Variants of a nanobody against a DUF3301 protein

The target was a bacterial DUF3301 domain-containing protein.

Target sequence: MSYSTLNLLLLLMLVAWFWRDSLKVREVAIRISRSSCQSHGVQFLDQTVALHRLGVRWLRSGPKLRRVYAFDYSLEGSGRRTGYLVMLGMHNVSLHMDIPQPPQPPAEPSEQQQD

Starting nanobody, numbered sequentially along the chain: QVQLQESGGGLVQAGGSLRLSCAASGRTFSINSMGWYRQAPGKEREFVATINSGGRTDYADSVKGRFTISRDNAKNTVYLQMNSLKPEDTAVYYCAANSLPFKNSVPRDEELYDYWGQGTQVTVSS

Predicted complex (target, then binder):
Amino acid sequence: MSYSTLNLLLLLMLVAWFWRDSLKVREVAIRISRSSCQSHGVQFLDQTVALHRLGVRWLRSGPKLRRVYAFDYSLEGSGRRTGYLVMLGMHNVSLHMDIPQPPQPPAEPSEQQQD
Amino acid sequence: QVQLQESGGGLVQAGGSLRLSCAASGRTFSINSMGWYRQAPGKEREFVATINSGGRTDYADSVKGRFTISRDNAKNTVYLQMNSLKPEDTAVYYCAANSLPFKNSVPRDEELYDYWGQGTQVTVSS
């Protein structure tokens, strides 16, 4: 049994783990991107969610993979734009869409149905 | 690859003014938003101000009306003019930049900023 064979097996196991973890995180990123587009009233463009940047963040709980996803959406009258979301492990820690902030509504007592 | 260098920090009396500068070097053509964050001892880092490549700005409520962010695209430098300084403004001020191509907004969330300076100390005495 050679060192080359053992090293190859370890590499394949790491690649498989990374690939499986990445698929899970991407699924979550797609759901978040779709939900954000719906809440802003813009059209989420299918199959546009792509990994834009990959990094590692060192936390007290250990290292976590930091993934920045890009997603596209259609804004009425303005065409296609790109938003970005940051995943730290399986958690979404930030999302930003390039939409001008709408005027803040006046503060109002809640009259809407609560959850 | 972008490097950020802050300058202009120091000691100032309450009510005084300081102007911070942050010069970017390296692959500066990829920079879109630049901004300032600060961290007081024992506290979490907080947003101060940002400006995008188109000149759109955003400020934290605690500094609105007192601080002004501006940008010289030719020098790849962002400035923070701090007026009416209070002891509560004492902190290490960090310059931050990102390469995400936002034109119609400025992001506040520090998680969207990939490049950071070393920080400069601002101390406001009573």

All structures and effects on binding described here were computed, not measured.

The first variant changed binder Phe102 to Tyr and Asp109 to Gly. Phe102 had rested against target Tyr84, His96 and Asp98, while Asp109 had hydrogen-bonded to target Ser94. Predicted binding was far weaker than for the starting design, which remained the parent. No reliable pose emerged, although losing the Ser94 bond may have contributed.

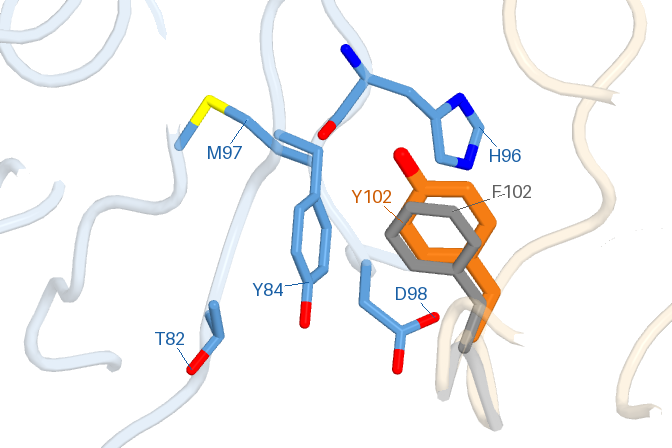
Phe102 to Tyr, overlaid on the parent's pose near target Tyr84, His96 and Asp98, with the old side chain gray, the new one orange and target residues blue. Here and below, any dashes link polar atoms that lie close in one sampled model; some don't hold up in repeat predictions, and the text doesn't count them.

Next, Asp109 to Ser was paired with Asp114 to Glu. Asp109 had bonded to target Ser94, and Asp114 had formed salt bridges with target Arg53 and Arg66. The modelled interaction got weaker. The nanobody could not be placed with confidence, so contacts offered no explanation.

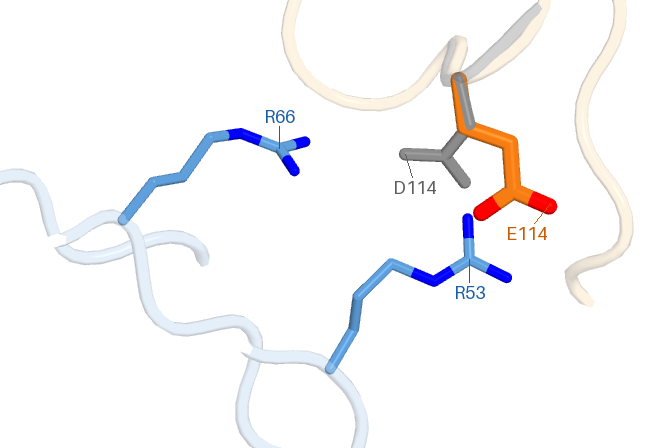
Asp114 to Glu, overlaid on the parent's pose beside target Arg53 and Arg66.

Another variant combined Ser105 to His with Val106 to Leu. Ser105 had hydrogen-bonded to target His96 and Asp98, whereas Val106 only grazed His96. This pair came out behind in the prediction. Its pose was uncertain, but larger side chains may have crowded a close polar contact.

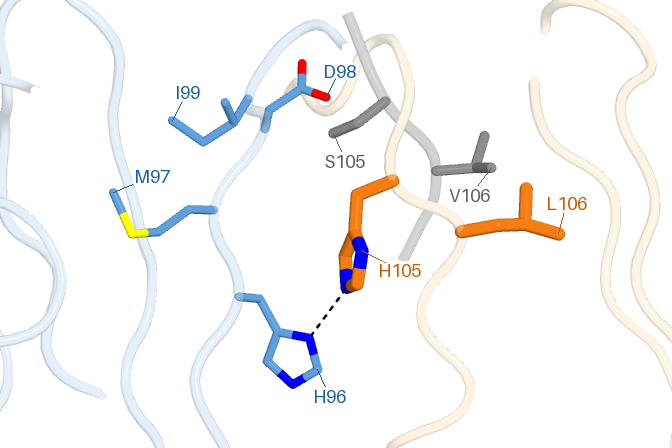
Ser105 to His and Val106 to Leu, near target His96 and Asp98.

Glu111 to Gln altered a residue that had formed a salt bridge with target Arg57, made a backbone hydrogen bond to Arg66 and touched Val93 and Ser94. Predicted binding was essentially unchanged, and the parent was kept. Although the pose shifted, glutamine hydrogen-bonded to Arg57 and retained the position's other contacts, suggesting that the charge was dispensable.

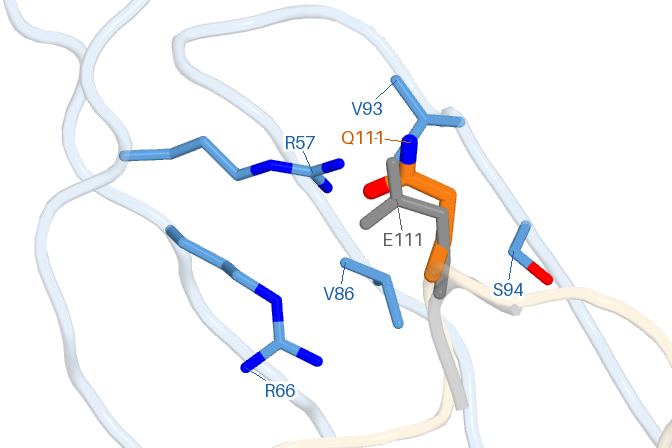
Glu111 to Gln, among target Arg57, Arg66, Val93 and Ser94.

Leu100 to Phe and Asn104 to Asp were made together. Leu100 had touched target Tyr84, while Asn104 had lain against target Arg81, Asp98 and Pro100. The variant was predicted to bind more tightly and became the parent. Phe100 reached target Arg53 and Val68 as well as Tyr84, and Asp104 formed a salt bridge with Arg81, despite sitting near the negative Asp98. Broader packing, charge pairing or both could explain the gain.

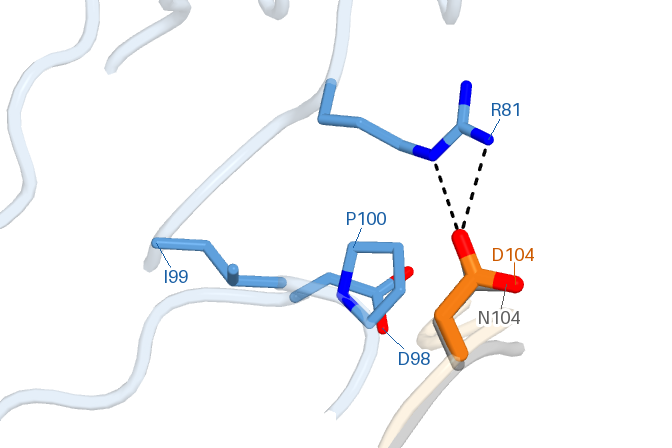
Asn104 to Asp, beside target Arg81, Asp98 and Pro100.

On this parent, Glu111 to Trp accompanied Asp114 to Glu. Glu111 had formed salt bridges with target Arg57 and Arg66, and Asp114 with target Arg53. The changes were expected to reduce affinity and were dropped. Trp111 lay against target Arg57, Leu88 and Val93, while Glu114 kept the Arg53 bridge. Lost polar pairing at 111 was a plausible cost, but the longer acid at 114 could also have mattered.

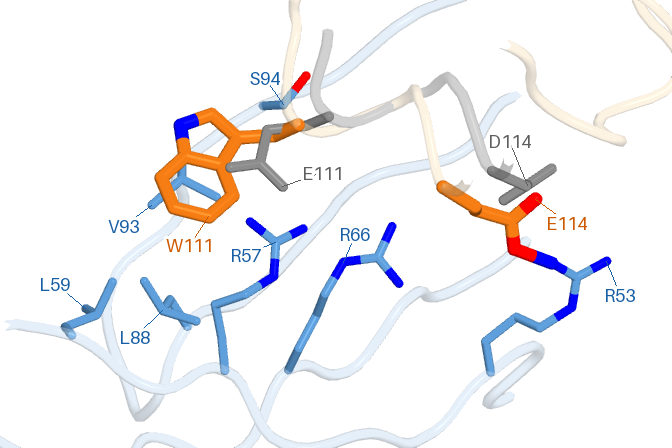
Glu111 to Trp and Asp114 to Glu, near target Arg53, Arg57, Arg66 and Leu88.

Phe102 to Tyr was then tried alone, adding a hydroxyl to the ring that touched target Tyr84, His96 and Asp98. The modelled interaction weakened. Tyrosine kept those contacts and hydrogen-bonded to the His96 backbone, but binder Phe100 lost contact with target Arg53. The added bond perhaps did not repay the cost of accommodating a larger side chain.

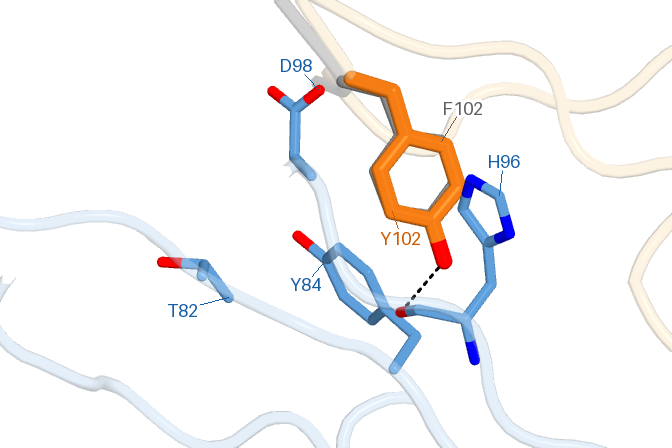
Phe102 to Tyr, beside target Tyr84, His96 and Asp98.

Asp114 to Trp replaced the acid that had paired with target Arg53. This variant was predicted to bind more weakly than the parent. Tryptophan spread over target Arg53, Arg66 and Val68, and binder Tyr115 gained a hydrogen bond to Arg53. These contacts apparently could not replace a small, negative side chain among arginines.

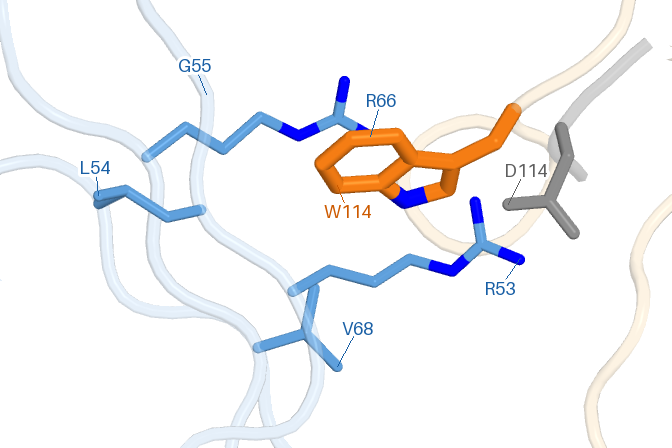
Asp114 to Trp, near target Arg53, Arg66 and Val68.

Val106 to His changed a residue that had only brushed target His96. It came out far behind in the prediction. Histidine made no consistent target contact, so the contacts did not explain the loss. Valine may instead have supported the shape of CDR3, the nanobody's binding loop.

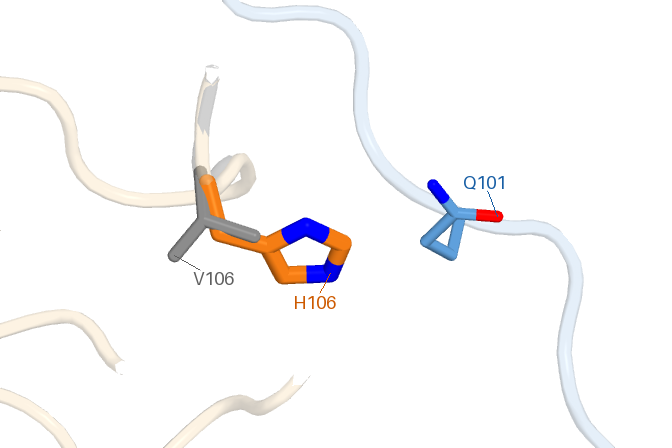
Val106 to His, with the parent overlaid on the new pose and target Gln101 drawn.

Phe102 to Ile was combined with Val106 to Tyr, replacing both the ring against target Tyr84, His96 and Asp98 and the valine near His96. Expected affinity fell sharply. There was no dependable pose, and the changes could not be separated, though the result fitted a preference for valine at 106.

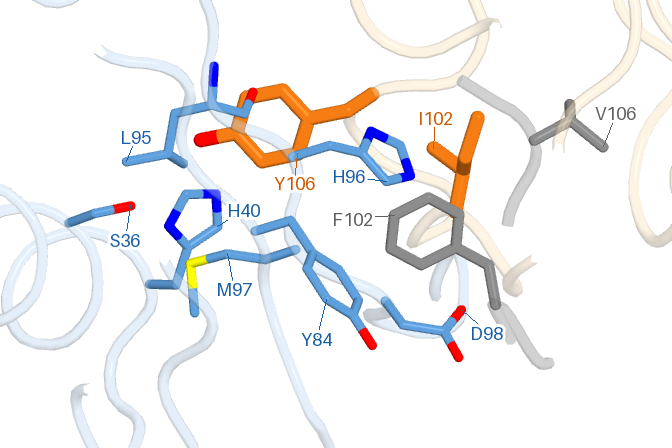
Phe102 to Ile and Val106 to Tyr, overlaid on the parent's pose near target Tyr84, His96 and Asp98.

Phe102 to Thr put a small polar residue in place of that same ring against target Tyr84, His96 and Asp98. The change was predicted to strengthen binding and was carried forward. Thr102 touched only Asp98, but binder Ser99 and Pro101 gained backbone hydrogen bonds to target His52 and Tyr84, respectively, and binder Leu112 reached target Val86. The smaller side chain probably let the surrounding loop settle against the target.

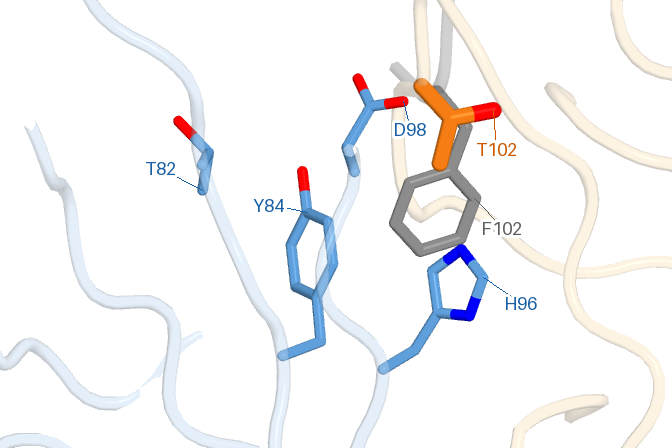
Phe102 to Thr, beside target Tyr84, His96 and Asp98.

Ser105 to Thr added a methyl group to the residue hydrogen-bonded to target His96 and Asp98. The prediction was about level with the parent, so serine stayed. Threonine preserved the bonds and also leaned on Asp98, suggesting that either small hydroxyl side chain could serve.

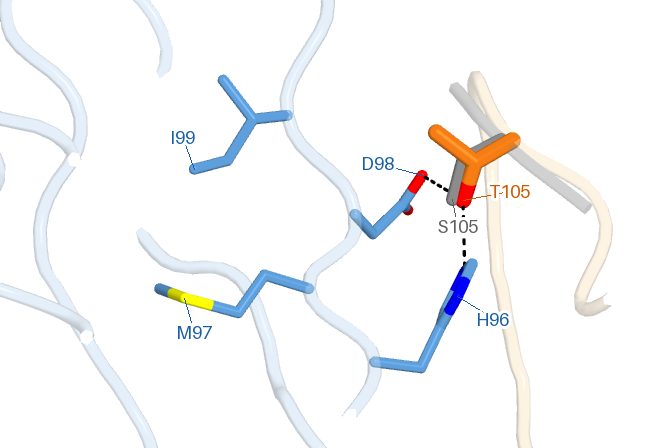
Ser105 to Thr, beside target His96 and Asp98.

Ser105 to Leu exchanged the same partner of target His96 and Asp98 for a hydrophobic residue. The modelled interaction became much weaker. No trustworthy pose was found, but leucine is bulkier and cannot form side-chain hydrogen bonds, which likely made it a poor fit.

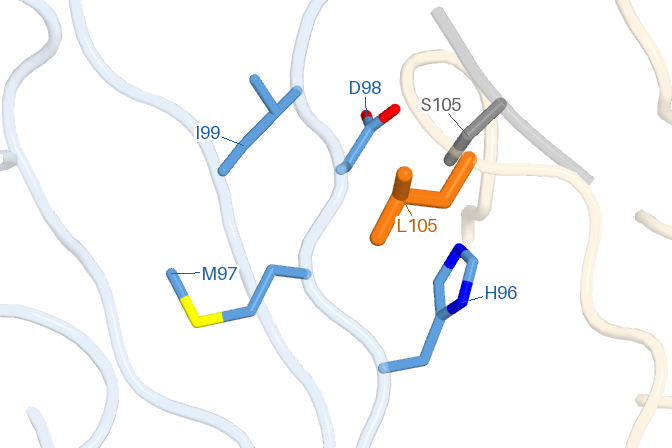
Ser105 to Leu, overlaid on the parent's pose near target His96 and Asp98.

Phe100 to Tyr modified the ring lying against target His52, Val68 and Tyr84. This variant came out ahead in the prediction and became the parent. Tyrosine touched the same residues, leaving the gain unexplained by its contacts, although a hydroxyl might suit this partly polar patch.

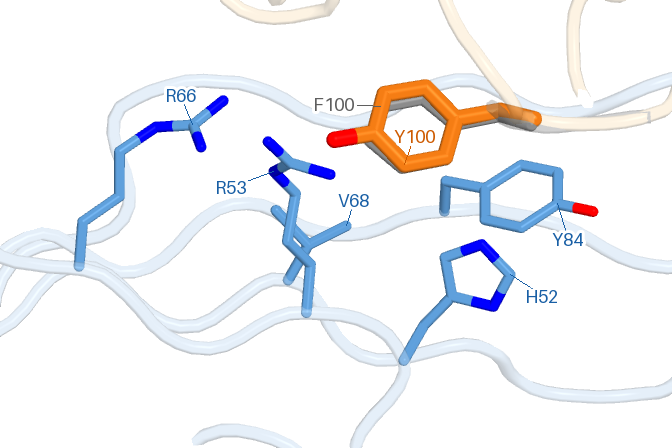
Phe100 to Tyr, among target His52, Val68 and Tyr84.

Thr102 to Arg was paired with Asp104 to Glu. Thr102 had touched target Asp98, and Asp104 had formed a salt bridge with target Arg81. The pair was predicted to weaken binding greatly and was not kept. The pose was unreliable, but either longer side chain could have disturbed the loop's fit.

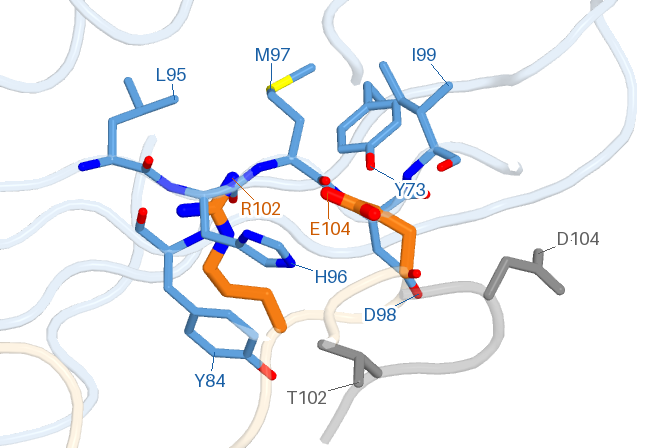
Thr102 to Arg and Asp104 to Glu, overlaid on the parent's pose near target Tyr84, His96 and Asp98.

The best design overall carried Leu100 to Tyr, Phe102 to Thr and Asn104 to Asp. It was predicted to bind far more tightly than the start, with moderate confidence in the modelled interface.

Final sequence: QVQLQESGGGLVQAGGSLRLSCAASGRTFSINSMGWYRQAPGKEREFVATINSGGRTDYADSVKGRFTISRDNAKNTVYLQMNSLKPEDTAVYYCAANSYPTKDSVPRDEELYDYWGQGTQVTVSS

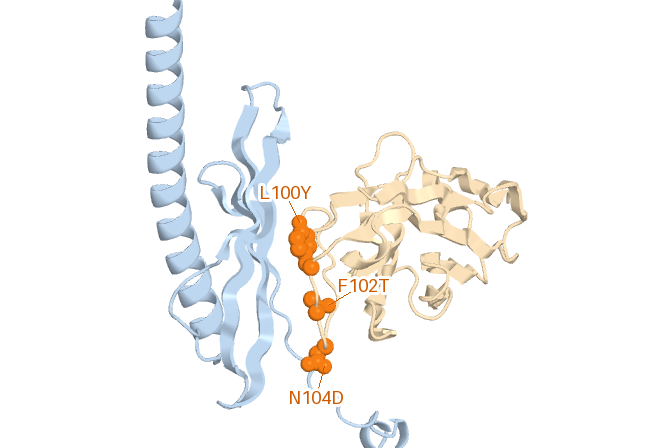
The final complex, with the target pale blue, the binder pale orange and side chains that differ from the start as orange spheres.

The predictions favored a CDR3 lying across the target's strands and the loop around its Asp98. On the binder, they preferred an aromatic residue at 100, especially tyrosine, against target His52, Val68 and Tyr84, a compact threonine at 102, and serine or threonine at 105 to bond with target His96 and Asp98. Target arginines were best matched by aspartate at 114 for Arg53 and Arg66, and by glutamate or glutamine at 111 for Arg57. Binder Asp104 facing target Arg81 and binder Asp109 facing target Ser94 also belonged to the favored interface, though neither was tested alone. The predictions argued against aromatic rings at 102, leucine at 105, tryptophan at 114 and larger replacements for Val106, even though that valine hardly met the target.